Antibody Fv design against the nucleoside diphosphate kinase regulator

The target is the nucleoside diphosphate kinase regulator, a bacterial protein. A structure prediction model supplies every structure and binding outcome here; nothing is measured experimentally.

Target sequence: MIKQNVPKEILITEANLKRLEGIIQYAPISNEHQKDNLERLSEDLERATVVDSKDIPPDVVTINSTLQIRDLDSGEEMMFTVVLPSNADVSQGRISLLAPVGSAVVGYRSGDVVEWCVPAGLKRLKIERVLYQPEAAGDLDE

Starting Fv: VH: QVQLVQSGAEVRKPGASVKVSCKASGDTFTRYLISWVRQAPGQGLEWMGGIVISTGKANYAQAFQGRVTITANESTSTAYMELSSLRSEDTAIYYCARLGISILAAYYWGAGTLVTVSS VL: DIQMTQSPSTLSASIGDRVTITCRASEGILDSLAWYQQKPGKAPKLLIYKASNLQSGAPSRFSGSGSGTDFTLTISSLQPDDFATYYCQQIYGPFETFGGGTKLEIK

Predicted starting complex, target first:
Amino acid sequence: MIKQNVPKEILITEANLKRLEGIIQYAPISNEHQKDNLERLSEDLERATVVDSKDIPPDVVTINSTLQIRDLDSGEEMMFTVVLPSNADVSQGRISLLAPVGSAVVGYRSGDVVEWCVPAGLKRLKIERVLYQPEAAGDLDE
Amino acid sequence: QVQLVQSGAEVRKPGASVKVSCKASGDTFTRYLISWVRQAPGQGLEWMGGIVISTGKANYAQAFQGRVTITANESTSTAYMELSSLRSEDTAIYYCARLGISILAAYYWGAGTLVTVSS
Amino acid sequence: DIQMTQSPSTLSASIGDRVTITCRASEGILDSLAWYQQKPGKAPKLLIYKASNLQSGAPSRFSGSGSGTDFTLTISSLQPDDFATYYCQQIYGPFETFGGGTKLEIK
């Protein structure tokens, strides 16, 4: 029996939604794991609550937000910024929205547990804290 | 073993600015958040803002928005807090604190920098 | 703007007493709460992180509980070293807020 968590409603700004829909539509898919993760993101976006940038809660992961996560299987903790694919640079902690972990976290909030697909199966991570959100900081030129 | 070493006491006149430094020693100055917290005489702790060291992005408490600037120099392991348009009620001890990725709490604190604003 | 309401502001107690200090958040913060002890002339010292985890080196008579909006710091048997001011702090999202503090005085 598949244990289904009731999907949490994600929150997204209108601007972020338009950018993500465009990116997902033309995303190159090179393997089944990328496909599965993008399908999960698309499903999240379909049921998302859309708000203006001024109304997004500051603990929501938006494009260019910096967050701290914990891998619930390994206990490993990471800090990264989720970015547009064109701005990705793993060595600088900038993770693409199309990458597995990036696609898993967008629209979710501090305290949420999310899943994403890797070759070994599904991994679970907890969003421990949103450390920086452009909308909350007033930095909307990202 | 991490130590946060703050710059020395400052005296300023109303309307001036002050810049306090906080240098981390004994560990790398990466993947941490530095918070700035002040405490006026006889008062409680007041968060002013914080900075994500690896990105240089800062958050500010609404009460200080527009008057405080928090920056960091990763190469010197130093964070800075600059407060402008000083008033006598800005007289306080200014602390820096480091929040680590594991515990999400300020375990390491500087000893504080007394800033006195008087005419 | 998450407000933290800490009570009481002053607490008088005797050595050996069980002491409780409370914090209430104006909105849910999950377990993103820390407790600090501060003595005069010193920087705050971390006691509890993530609402209930005792920091290494803190005495085992300290414990924290709560989640969401209501949090409690408990000292099971008050010792002379515990007379100090205590602060809670929310660390939910990008902003942080301290409670107003509780000064624990000897009776």

The site combines charged residues (Asp59, Glu128, Arg129, Glu142) with nonpolar and aromatic ones (Pro58, Met79, Leu131, Tyr132). Antibody residues are marked HC (heavy chain) or LC (light chain), and unmarked residues belong to the target. Numbering runs sequentially along each chain. Each variant is built from, and compared with, the parent sequence, meaning the best design so far.

1. The edit is HC Ala106 to Leu, at a CDR-H3 position with no lasting target contact. Predicted binding is essentially unchanged, and the edit is not kept. Leucine does not engage the target either, which probably explains why its extra bulk matters so little.

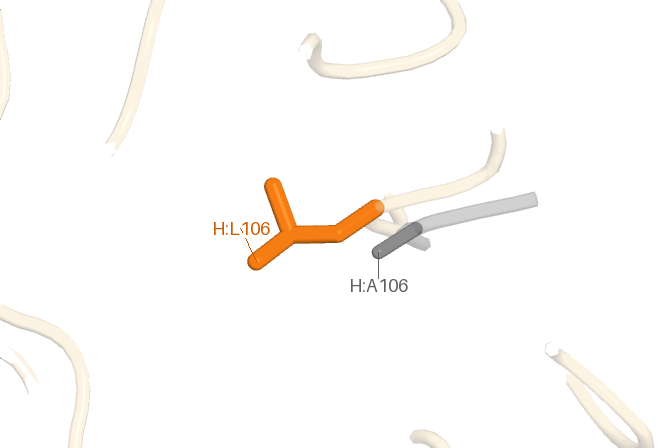
HC Ala106 to Leu, with the old side chain gray and the new one orange; target residues, blue in the close-ups, are too distant to appear here. Only one of the repeated predictions is pictured each time, with dashes for its possible hydrogen bonds; a bond that most other predictions lack is treated as absent in the text.

2. LC Pro94 to Ile replaces a CDR-L3 residue that rests against Pro58. The variant ranks far lower and is dropped. The model cannot place the antibody reliably, so there are no new contacts to interpret. Proline restricts its own backbone and may hold this loop in a shape that fits the site.

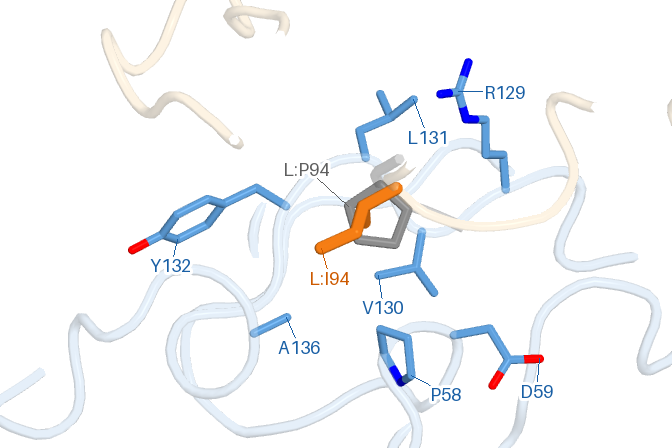
LC Pro94 to Ile, near target Pro58, Val130, Leu131 and Tyr132.

3. HC Lys57 to Phe alters a CDR-H2 residue that lies against Tyr132 and forms a salt bridge with Glu142. The modelled interaction gets weaker, so lysine stays. Phenylalanine still meets Tyr132 but cannot pair with a carboxylate, and the lost salt bridge is a likely cost.

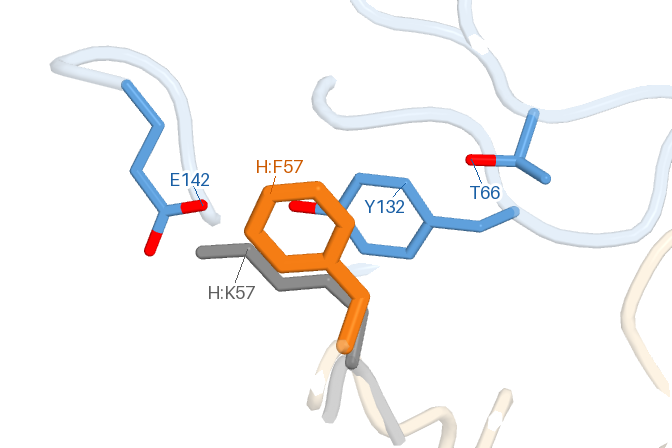
HC Lys57 to Phe, with target Thr66, Tyr132 and Glu142.

4. This variant combines HC Val52 to Leu, LC Tyr92 to Ile and LC Gly93 to Ser. In CDR-H2, the valine contacts Leu131. In CDR-L3, the tyrosine hydrogen-bonds to Asp59 and lies against Asp59 and Ser110, while the glycine backbone bonds to Arg129. By the model, the variant is much less likely to bind, and it is discarded. No dependable binding arrangement emerges. Losing the tyrosine hydroxyl or crowding the glycine position could be responsible, but the three effects cannot be separated.

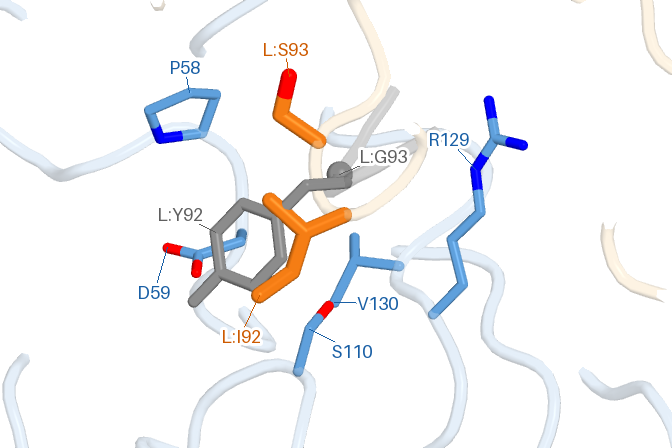
LC Tyr92 to Ile and LC Gly93 to Ser, near target Asp59, Ser110 and Arg129.

5. HC Lys57 to Ile puts a branched hydrocarbon in place of the partner of Tyr132 and Glu142. Predicted binding is greatly reduced, and the parent sequence stands. The model finds no convincing placement. Isoleucine lacks the charge and may also reach Tyr132 less well than lysine or phenylalanine does.

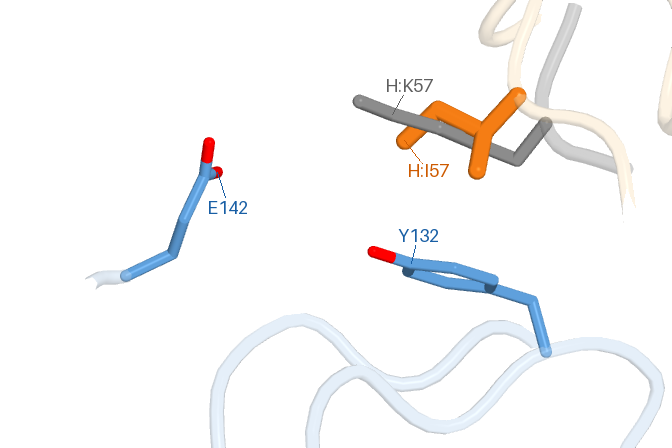
HC Lys57 to Ile, beside target Tyr132 and Glu142.

6. HC Lys57 to Val shortens the same side chain that contacts Tyr132 and Glu142. This variant ranks far lower and is set aside. Its placement is again uncertain. Together, the three replacements suggest that losing the charge is costly, and that a short, beta-branched side chain adds a further penalty.

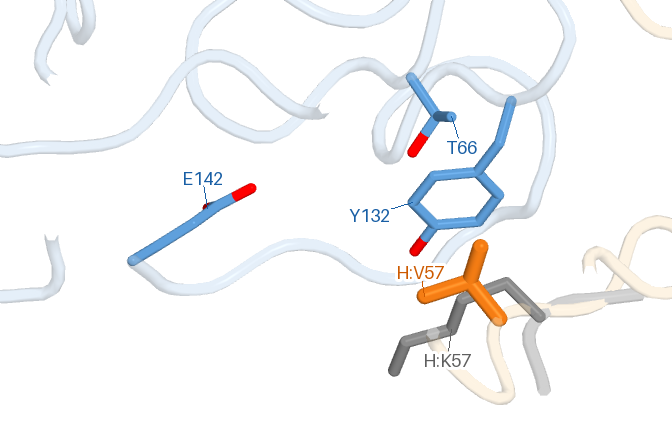
HC Lys57 to Val, with target Thr66, Tyr132 and Glu142.

7. The edits are HC Phe29 to Ser in CDR-H1, HC Ala106 to Leu in CDR-H3 and LC Ile91 to Tyr in CDR-L3. Neither HC residue has a persistent target contact, and the isoleucine only grazes Arg129. Predicted binding is improved, and all three edits enter the parent sequence. LC Tyr91 lies against Arg129 and hydrogen-bonds to it through its backbone, and the HC Leu104 backbone gains a bond to Arg129 too. The edited HC positions still make no steady contact. Better engagement of Arg129 is a plausible explanation, though no variant isolates the tyrosine.

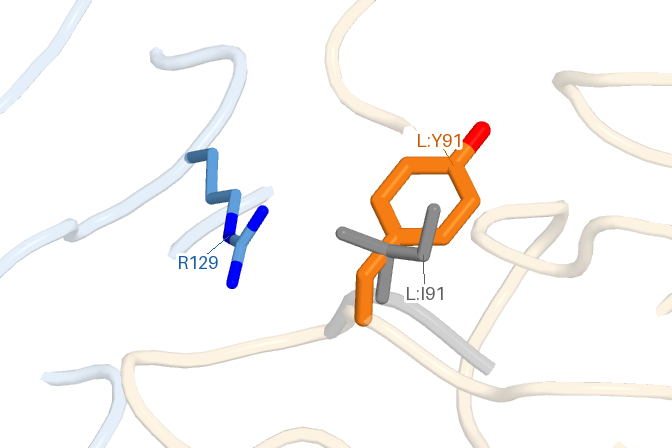
LC Ile91 to Tyr, next to target Arg129.

8. HC Leu99 to Glu and HC Leu104 to Gly both fall in CDR-H3. The first leucine brushes Arg129 and Leu131; the second contacts Gln68, Glu128 and Arg129 and has the backbone bond to Arg129. The pair is expected to enhance affinity and is carried forward. HC Glu99 hydrogen-bonds to Gln68, and HC Val52 now meets Met79. HC Gly104 only skims Arg129, however, and LC Tyr91 loses its packing there. A more polar, less bulky loop may suit this charged patch, although neither edit can be credited alone.

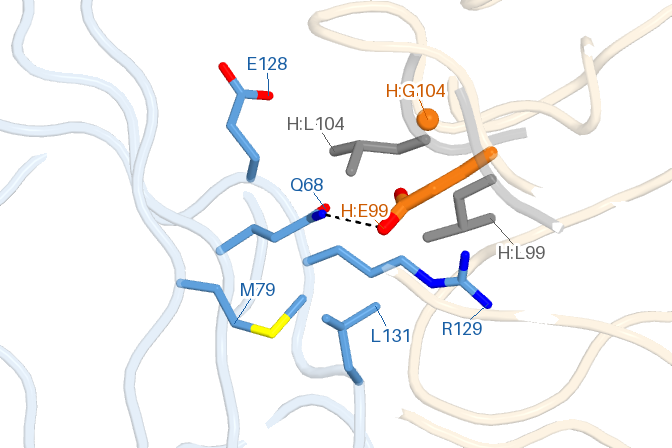
HC Leu99 to Glu and HC Leu104 to Gly, near target Gln68, Glu128 and Arg129.

9. HC Arg31 to Tyr comes with HC Ala58 to Leu. The CDR-H1 arginine rests on Met79 and hydrogen-bonds to the Ser91 backbone, while the CDR-H2 alanine lightly touches Tyr132 and Ala137. The modelled interaction gets much weaker, and neither edit is kept. Tyrosine retains the Met79 contact without the hydrogen bond, leucine remains marginal, and LC Tyr91 regains its packing with Arg129. The missing bond to Ser91 may matter, but the leucine could also contribute.

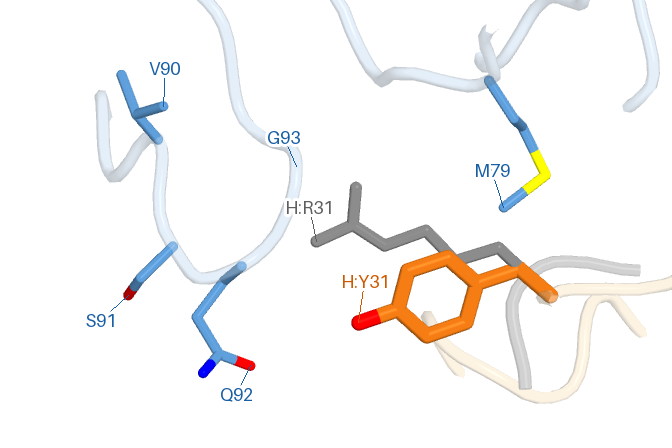
HC Arg31 to Tyr, near target Met79, Val90 and Ser91.

10. HC Tyr107 to Gln changes a CDR-H3 residue with no stable target contact. The variant ranks higher and becomes the parent sequence. Glutamine makes no stable contact either, and both the HC Val52 contact with Met79 and the HC Glu99 bond to Gln68 disappear. The contacts do not explain this gain.

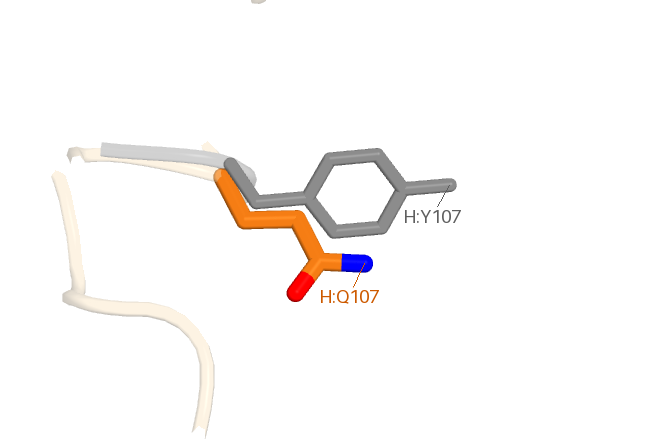
HC Tyr107 to Gln, with no target residue near enough to draw.

11. This variant carries HC Arg31 to Asn, HC Tyr32 to Lys and LC Pro94 to Val. The arginine engages Met79 and Ser91, the tyrosine grazes Met79, and the proline sits against Pro58. Predicted binding is sharply reduced, so the edits are dropped. Asparagine keeps only the Met79 contact, lysine has no steady partner, and valine meets Val130, Leu131 and Tyr132 instead of Pro58. HC Asn59 trades its bond to the Leu131 backbone for contact with Tyr132, while HC Val52 and HC Ile103 gain packing. The added packing apparently fails to make up for the lost hydrogen bonds and proline.

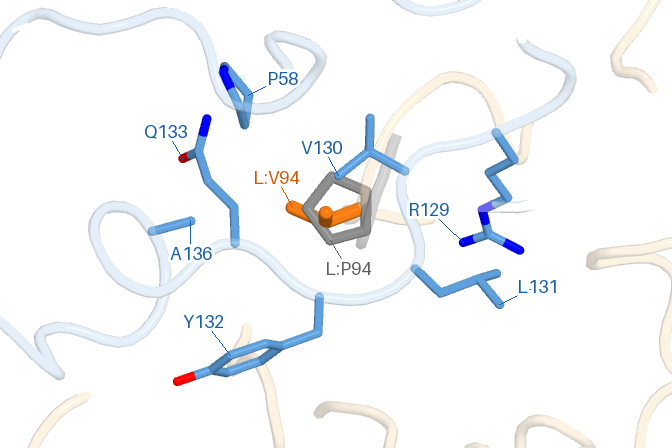
LC Pro94 to Val, with target Pro58, Val130, Leu131 and Tyr132.

12. LC Phe95 to Asn replaces a CDR-L3 ring that covers Pro58 and Ala136. The edit is expected to reduce affinity and is not retained. Asparagine makes no lasting contact, although HC Val52 reaches Met79 and the LC Pro94 backbone bonds to Arg129. A small polar amide is probably a poor match for this nonpolar patch.

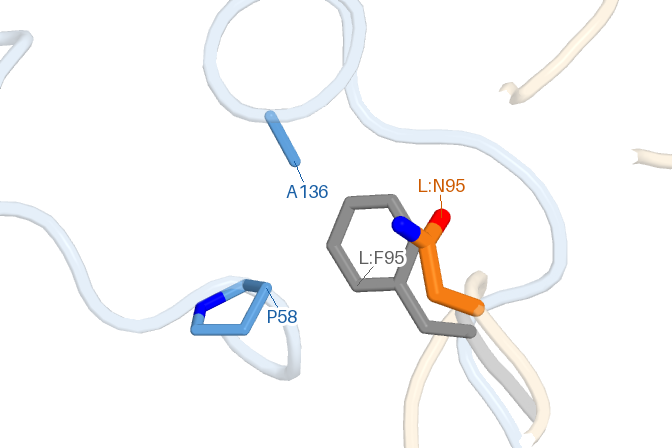
LC Phe95 to Asn, beside target Pro58 and Ala136.

13. The edits are HC Arg31 to Ser, LC Leu30 to Val and LC Gly93 to Leu. The arginine contacts Met79 and Ser91, the CDR-L1 leucine brushes Ser110 and Gly111, and the glycine backbone bonds to Arg129. The model finds this variant less likely to bind, and the parent sequence stays. Serine only grazes Met79, valine loses contact, and LC Leu93 meets Pro58 and Asp59 without bonding to Arg129. Meanwhile, the HC Gly104 backbone bonds to Arg129, and LC Pro94 gains contact with Val130 and Leu131. The lost hydrogen bonds may outweigh these gains, though no edit is isolated.

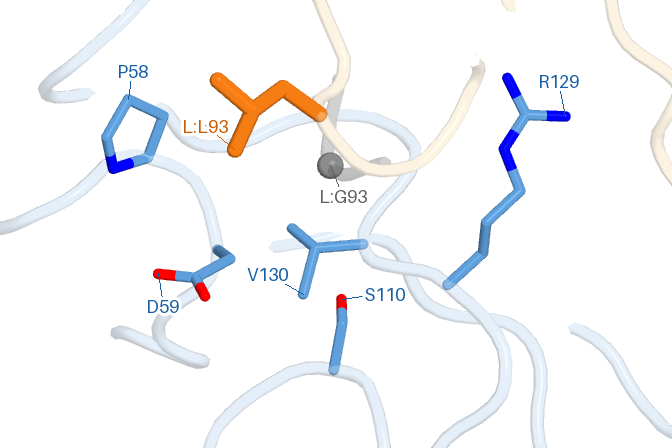
LC Gly93 to Leu, near target Pro58, Asp59 and Arg129.

14. HC Ser102 to Gly accompanies LC Tyr92 to Asp and LC Glu96 to Arg. The CDR-H3 serine skims Glu77, the tyrosine packs and hydrogen-bonds with Asp59 and Ser110, and the glutamate forms a salt bridge with Arg129. The variant ranks far lower and is discarded. Glycine makes only slight contacts, while LC Asp92 sits near Asp59 and LC Arg96 near Arg129. The backbones of LC Tyr91 and LC Gly93 release Arg129, which pairs with HC Glu99 instead. Repulsion between like charges is a likely cause, with each edit's share unknown.

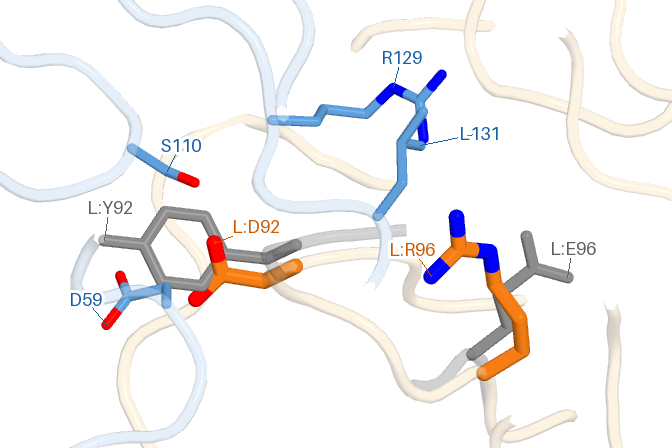
LC Tyr92 to Asp and LC Glu96 to Arg, with target Asp59, Ser110 and Arg129.

The best design is variant 10, which ranks far higher than the start and has a confidently predicted interface. It carries HC Phe29 to Ser, HC Leu99 to Glu, HC Leu104 to Gly, HC Ala106 to Leu, HC Tyr107 to Gln and LC Ile91 to Tyr.

Final Fv: VH: QVQLVQSGAEVRKPGASVKVSCKASGDTSTRYLISWVRQAPGQGLEWMGGIVISTGKANYAQAFQGRVTITANESTSTAYMELSSLRSEDTAIYYCAREGISIGALQYWGAGTLVTVSS VL: DIQMTQSPSTLSASIGDRVTITCRASEGILDSLAWYQQKPGKAPKLLIYKASNLQSGAPSRFSGSGSGTDFTLTISSLQPDDFATYYCQQYYGPFETFGGGTKLEIK

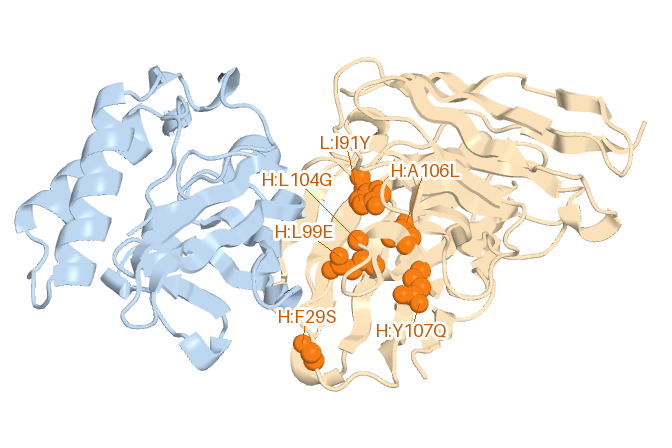
The final complex, with the target pale blue, the binder pale orange and side chains that differ from the start as orange spheres.

The predictions favor an interface centered on CDR-L3 and the target's Arg129. That arginine takes an acidic partner at LC Glu96 and backbone hydrogen bonds from LC Tyr91 and LC Gly93. Nearby, the model prefers a hydrogen-bonding aromatic at LC Tyr92 for Asp59 and Ser110, and nonpolar rings at LC Pro94 and LC Phe95 for Pro58.

Around this core, long basic side chains are favored at HC Arg31, for Met79 and Ser91, and at HC Lys57, which keeps its Tyr132 contact although the Glu142 salt bridge is absent from the final model. HC Asn59 bonds to the Leu131 backbone and LC Lys50 pairs with Glu128, but neither is tested by an edit. In CDR-H3, the predictions favor HC Glu99 and HC Gly104 together, along with HC Gln107. They disfavor short branched residues at HC position 57, loss of the rings over Pro58, and edit combinations that put like charges beside Asp59 and Arg129.